A phenylalanine in the C-terminal loop of the bacterial phosphocarrier protein HPr marks the site this nanobody addresses, where the loop lies beside two helices.

Target sequence: MTEQTRTVLITNRRGLHARASAKFVTLASTQPCEVRVAKDGSTVTGTSIMGLMMLGAAMGDTITISAAGDGADVTVEALAALVEAKFGED

Starting nanobody: EVQLVESGGGVVQPGGSLRLSCAASGFTGIIDTMYWYRQAAGIERELIASIFEGGVTYYVDSVKGRFTISRDNSENTMYLQMNSLRAEDTGLYYCAAMILESGLFGMYWGQGTLVTVSS

Folding the sequences together gives this model.
């Protein structure tokens, strides 16, 4: 099965902090595919707030969002959109 | 019980316009984010636009410049102005909302409103 990935830049001031991670997890939990997020060689499930926060992604860092299976492309696009919108914050 | 009710769908010719509405009710918290998704037959529903409580918007490339999302926080209502409609815009348009209640986010969906663009 072809894996879909999107690498995105974190541009909100607080990075992948608790509120941003909670929004990410909430959206990821509604997607048709299992989501994974990677940074600097570490990979966590996209549905763990603590996992996402432990990646330590700050403003200026990049993360890689991945999914595999049916609907993987729309899944990674939806989550990349949230990140590109700075999680709706500064 | 959270309810999202879409309206404004219909049949329109290519190049035409429609305005969709989504009214949210049945909650006591804050609507953090509202979304429009669309679903063509045989395809997973896809995000097309979103708007955050503070007014930040996002659009996928296929609708950018043609669609405008807006929200009225006092009425808990979101709108999608769709201009320059094309046949590929045909589909079921879903409203969705991420709502913060008692410190927890939840994601909620409407039933959809049908948009048909036919020549």
């Amino acid at each position: 099965m072809t894996e879909q990935t999107r690498t995105v830049l974190i541009t909100n001031r607080r990075g992948l902090h608790a509120r941003a991670s909670a929004k990410f997890v909430t959206l990821a939990s509604t997607q048709p595919c299992e989501v994974r997020v990677a940074k600097d060689g570490s990979t966590v499930t996209g549905t763990s707030i603590m996992g996402l926060m432990m990646l330590g992604a700050a403003m200026g860092d990049t993360i890689t969002i991945s999914a595999a299976g049916d609907g993987a492309d729309v899944t990674v696009e939806a989550l990349a959109a949230l990140v590109e919108a700075k999680f709706g914050e500064d | 019980e959270v309810q999202l009710v879409e309206s404004g769908g219909g049949v329109v010719q290519p190049g035409g316009s429609l305005r969709l509405s989504c009214a949210a009710s049945g909650f006591t918290g804050i609507i953090d984010t509202m979304y429009w998704y669309r679903q063509a037959a045989g395809i997973e529903r896809e995000l097309i636009a979103s708007i955050f409580e503070g007014g930040v918007t996002y659009y996928v490339d296929s609708v950018k410049g043609r669609f405008t999302i807006s929200r009225d926080n006092s009425e808990n209502t979101m709108y999608l102005q769709m201009n320059s409609l094309r046949a590929e815009d045909t589909g079921l348009y879903y409203c969705a909302a991420m709502i913060l209640e008692s410190g927890l986010f939840g994601m909620y969906w409407g039933q959809g409103t049908l948009v048909t663009v036919s020549s």

Every structure and binding outcome here is computed, and none comes from an experiment. Numbering runs sequentially along each chain, with no antibody scheme. All mutations are in the binder, and each mutant is compared with the template, the best design so far.

## Mutant 1

Is M98F with G106A, both in CDR3, an upgrade for binding?

Prediction: No, it's a large downgrade. Binder M98 rests against target K23, T26 and L27, while G106 grazes target T26. The mutant cannot be placed reliably. Added bulk may crowd the helix, but neither mutation can be singled out.

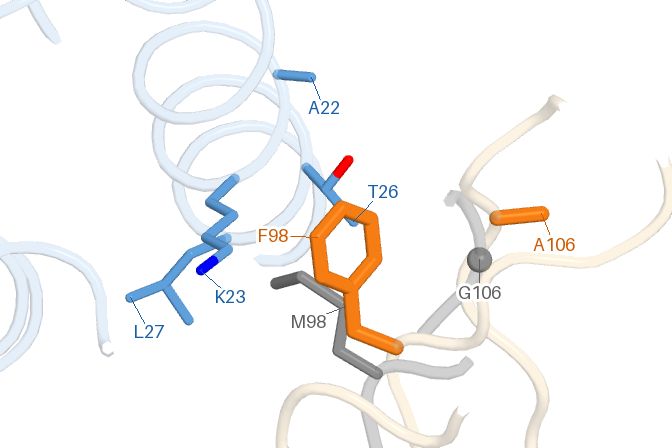
M98F and G106A near target K23, T26 and L27, with old side chains gray, new ones orange and target residues blue. In every panel, a dashed line is a polar contact in that particular model; the discussion ignores those that don't recur across predictions.

## Mutant 2

Is binding impaired by F52Y with V56R in CDR2?

Prediction: Not at all; it's enhanced. Binder Y52 keeps phenylalanine's contacts with target L82, A85, F87 and G88. Where valine only brushes target A85, R56 hydrogen-bonds to the backbone of target A85 and E89 and forms a salt bridge with D90. These bonds probably outweigh the nearby positive charge of target K86 and binder E44's lost contact with target P32. Both mutations enter the template.

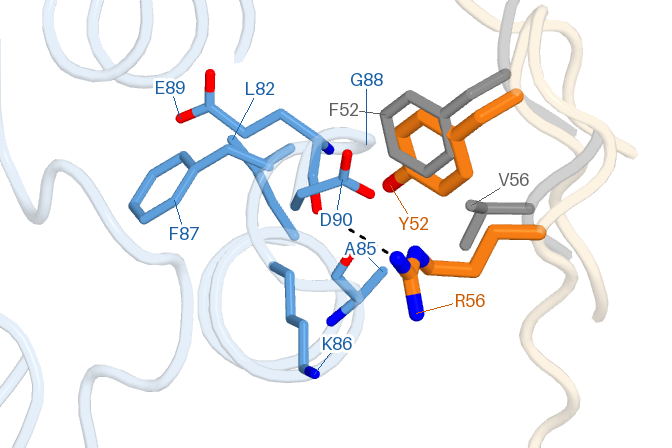
F52Y and V56R beside target L82 and A85 through D90.

## Mutant 3

Tighter or looser binding after R56D with F105Y?

Prediction: Much looser. No dependable pose emerges. Aspartate puts a negative charge where arginine pairs with target D90, and tyrosine adds a hydroxyl to a CDR3 ring lying against target R19, A22, K23 and T26. Either could be responsible.

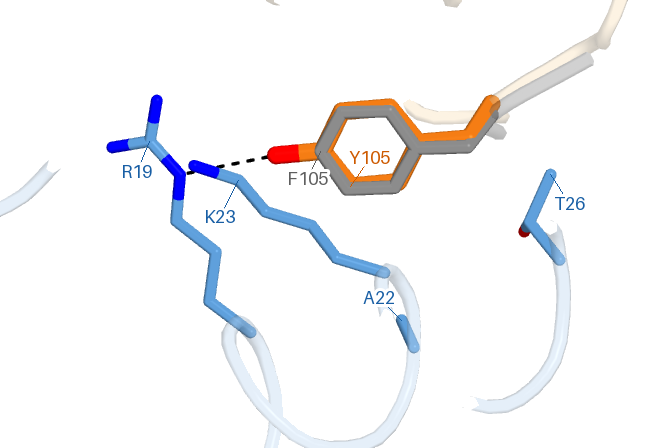
F105Y beside target R19, A22, K23 and T26.

## Mutant 4

Do D32W and M107T disrupt association with the target?

Prediction: Yes, severely. Tryptophan cannot make the salt bridges that D32, in CDR1, forms with target R19 and K23. Threonine is shorter than the CDR3 methionine that reaches target L27 and T30. The mutant's placement is uncertain, and both losses may contribute.

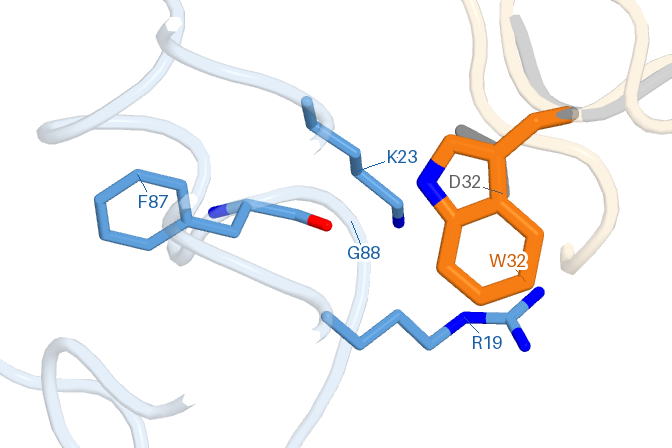
D32W, overlaid on the template's pose, near target R19, K23, F87 and G88.

## Mutant 5

Is R56Y an upgrade over the template for binding?

Prediction: No, it's a downgrade. Tyrosine merely skims target G88, giving up arginine's backbone hydrogen bonds and salt bridge. An uncharged ring seems a poor match for the target's acidic tail.

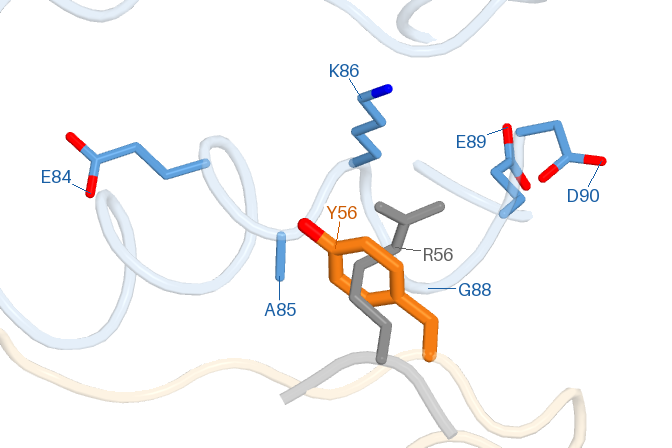
R56Y beside target G88, E89 and D90.

## Mutant 6

Is binding impaired by Y58G in CDR2?

Prediction: Yes, impaired. Tyrosine covers target A81, whereas glycine makes no lasting contact. Binder framework residues E44 and L47 now meet target P32 and A78, respectively, apparently without making up for the ring.

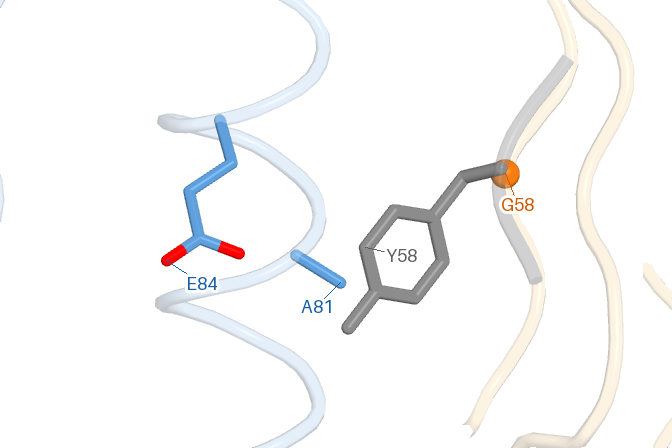
Y58G near target A81 and E84.

## Mutant 7

Tighter or looser binding after D32F with G106L?

Prediction: Far looser. The mutant has no trustworthy pose. Phenylalanine removes the charge that pairs with target R19 and K23, a plausible cause, though leucine also adds bulk near target T26.

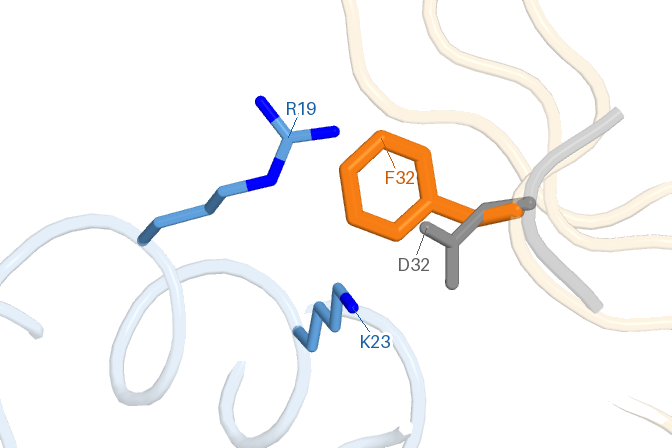
D32F, overlaid on the template's pose, near target R19 and K23.

## Mutant 8

Do R56N and Y58R disrupt association with the target?

Prediction: Yes, association is badly disrupted. The shorter asparagine makes only glancing contact with target A85, G88 and E89. Binder R58 gains a salt bridge with target E84 but approaches the like-charged target R6. The new pairing seems too little to replace those of binder R56.

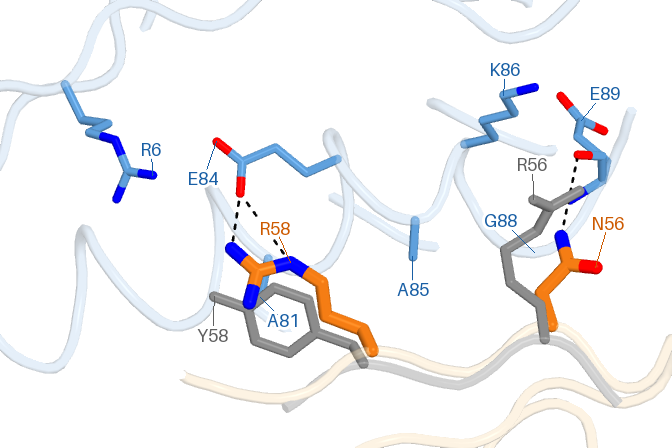
R56N and Y58R near target R6, E84, A85 and E89.

## Mutant 9

Is F105Q an upgrade for binding?

Prediction: No, it's a steep downgrade. Phenylalanine presses against target R19, A22, K23 and T26, which glutamine hardly reaches, and binder Y52 also loses target F87. Despite its charges, this helix face appears to want a broad nonpolar partner, probably because arginine and lysine have long hydrocarbon stems.

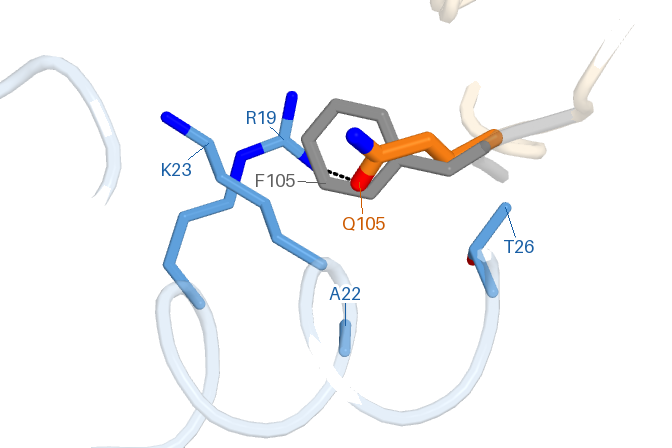
F105Q beside target R19, A22, K23 and T26.

## Mutant 10

Is binding impaired by L100P with M107L?

Prediction: Yes, it's impaired. Binder L107 retains methionine's contacts with target L27 and T30, but proline loses a faint contact with target R19. Binder D32 and M98 also stop packing against target K23 and L27, respectively. Proline may reshape CDR3, although its effect is not isolated.

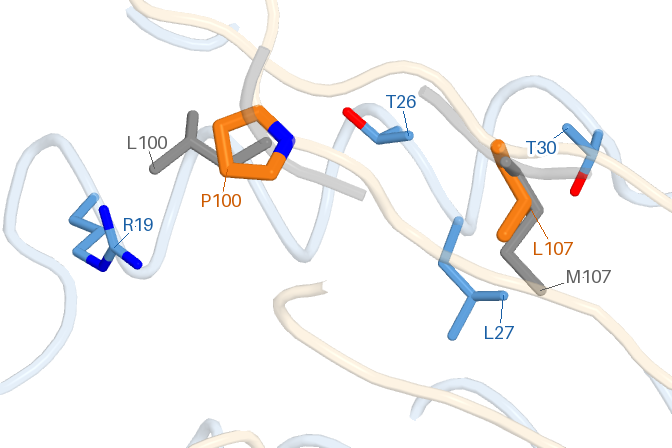
L100P and M107L near target R19, T26, L27 and T30.

## Mutant 11

Tighter or looser binding after G106V?

Prediction: Tighter. Valine, like glycine, only grazes target T26, so the contacts do not explain the gain. The earlier alanine and leucine here come paired with other mutations and allow no clean comparison. G106V joins the template.

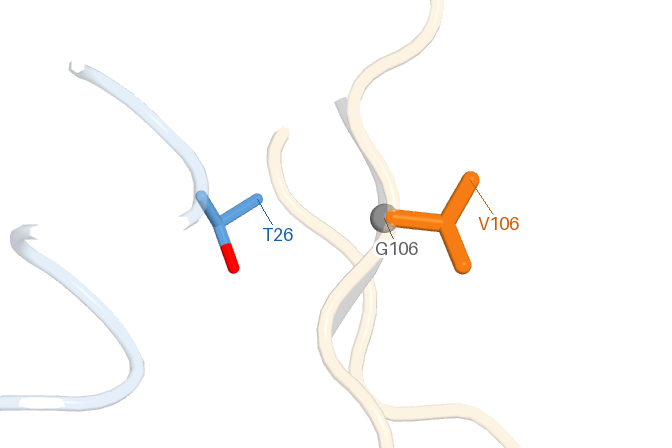
G106V beside target T26.

## Mutant 12

Do R56T and Y58R disrupt association with the target?

Prediction: Yes, strongly. Threonine keeps no steady hold on the target's tail. Binder R58 leaves target A81 for E84 and A85, hydrogen-bonding to the E84 backbone. Again, arginine at 58 seems unable to substitute for arginine at 56.

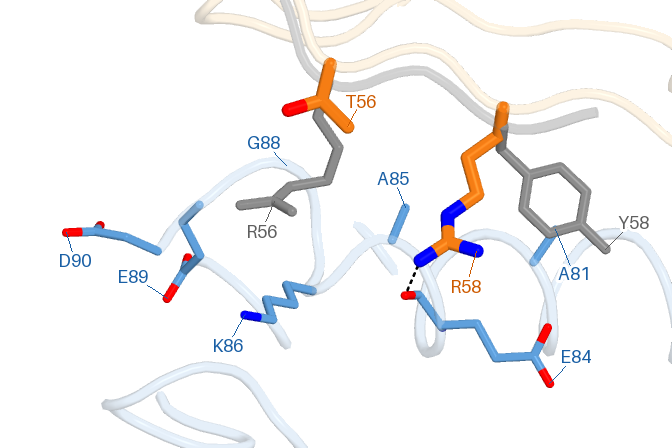
R56T and Y58R near target A81, E84, A85 and D90.

## Mutant 13

Is R56I with V106G an upgrade for binding?

Prediction: No, it's a downgrade. Isoleucine sits against target A85 and G88 but cannot supply arginine's polar bonds. V106G undoes the earlier gain while still brushing target T26, so both mutations probably cost something.

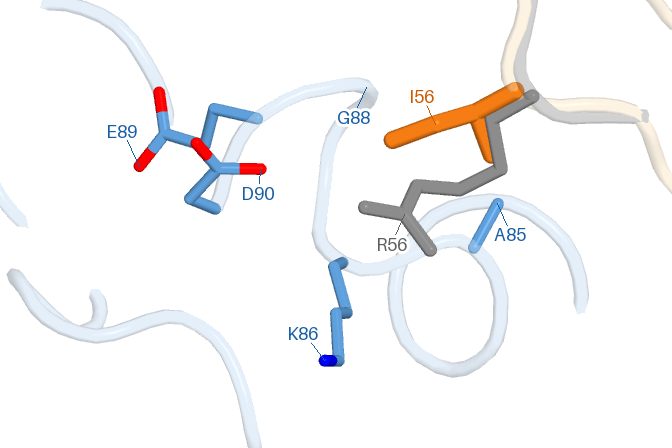
R56I beside target A85, G88, E89 and D90.

## Mutant 14

Is binding impaired by Y58Q?

Prediction: Yes, impaired. Glutamine keeps target A81, adds A85 and hydrogen-bonds to E84, while the binder's framework picks up target G71, V74 and A78. These gains leave the decline unexplained: more contacts need not make a better design.

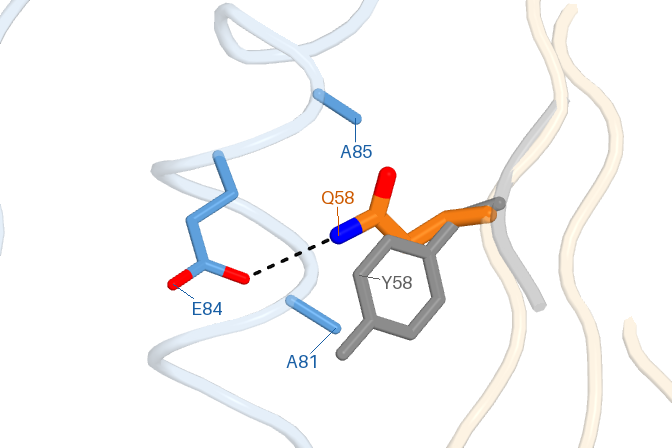
Y58Q beside target A81, E84 and A85.

## Mutant 15

Tighter or looser binding after Y52H?

Prediction: Looser. Histidine keeps target G88 but loses L82, A85 and F87. Its smaller, more polar ring probably covers this hydrophobic patch poorly.

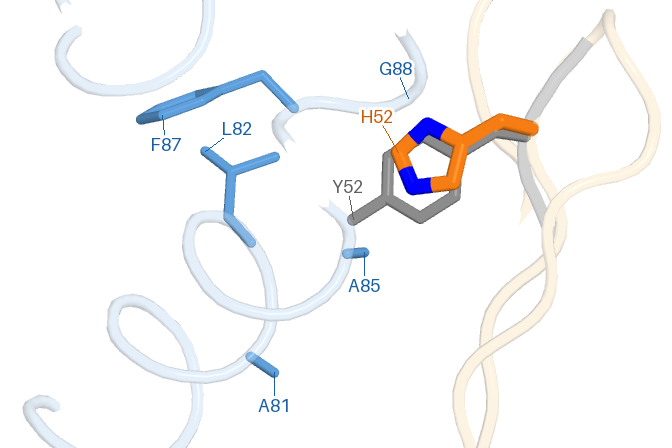
Y52H near target L82, A85, F87 and G88.

## Mutant 16

Does Y52W disrupt association with the target?

Prediction: Yes, association is greatly disrupted. Tryptophan still meets target L82, A85 and G88 but loses F87. The larger ring may fit awkwardly, though this contact change hardly accounts for so large a drop.

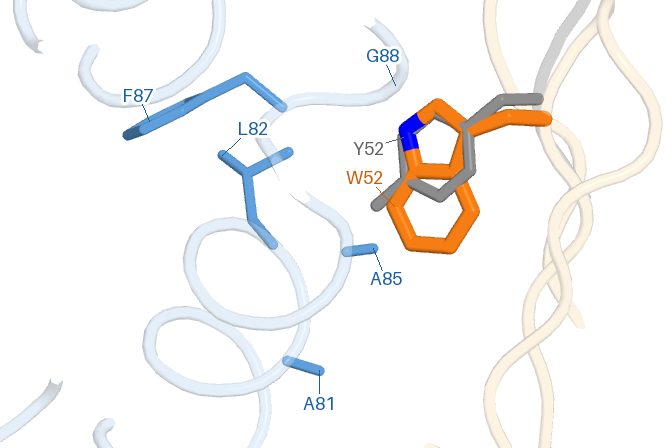
Y52W near target L82, A85, F87 and G88.

## Mutant 17

Is Y52L with L100F an upgrade for binding?

Prediction: No, it's a major downgrade. Binder L52 retains only target G88, and R56 loses its bonds to target E89 and D90. Binder F100, like the leucine it replaces, just skims target R19. This suggests, without proving, that the ring at 52 helps position R56.

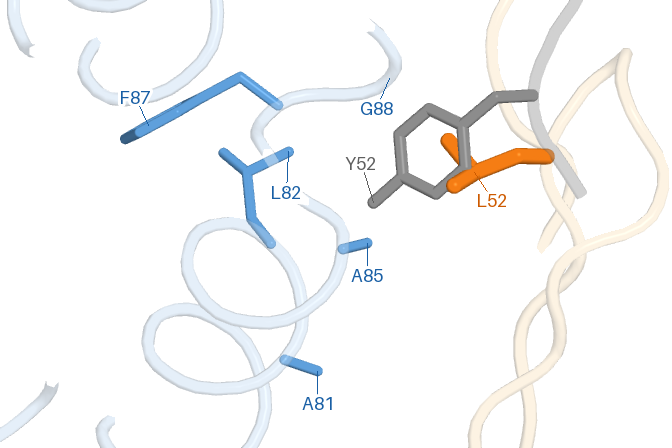
Y52L near target L82, A85, F87 and G88.

## Mutant 18

Is binding impaired by R56Q with Y58M?

Prediction: Yes, heavily. Methionine preserves the contact with target A81, and binder V60 gains target E77, but glutamine only brushes target A85, G88 and E89. Losing arginine's bonds is a likely cause, though losing the tyrosine ring may contribute.

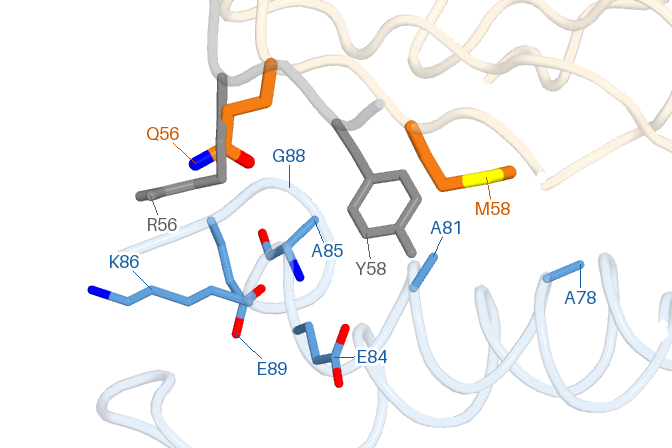
R56Q and Y58M near target A81, A85, G88 and E89.

## The resulting design

The best design carries F52Y, V56R and G106V. It is predicted to bind far better than the starting nanobody, with moderate confidence in the modelled interface.

Final sequence: EVQLVESGGGVVQPGGSLRLSCAASGFTGIIDTMYWYRQAAGIERELIASIYEGGRTYYVDSVKGRFTISRDNSENTMYLQMNSLRAEDTGLYYCAAMILESGLFVMYWGQGTLVTVSS

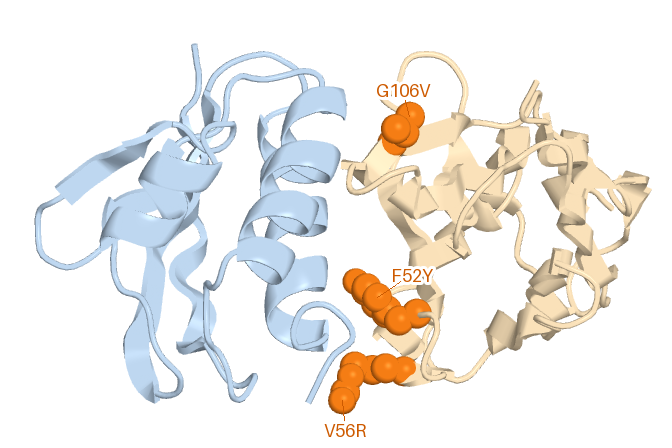
The final complex, with the target pale blue, the binder pale orange and the F52Y, V56R and G106V side chains as orange spheres.

## What does this target want from a binder?

At the target's C-terminal end, the predictions favor a six-membered aromatic ring at binder position 52, against target L82, A85, F87 and G88. They favor arginine at 56, long and positive enough to bond with the loop backbone and target D90, and tyrosine at 58 over target A81.

Along the other helix, they favor phenylalanine at binder position 105 and, for unclear reasons, valine over glycine at 106. They also support keeping binder D32 opposite target R19 and K23, and methionines at 98 and 107 along the target's K23 to T30 stretch, though that evidence comes only from double mutants.

The predictions argue against replacing binder R56 or Y58, putting histidine or tryptophan at 52, or trading the ring at 105 for polar glutamine.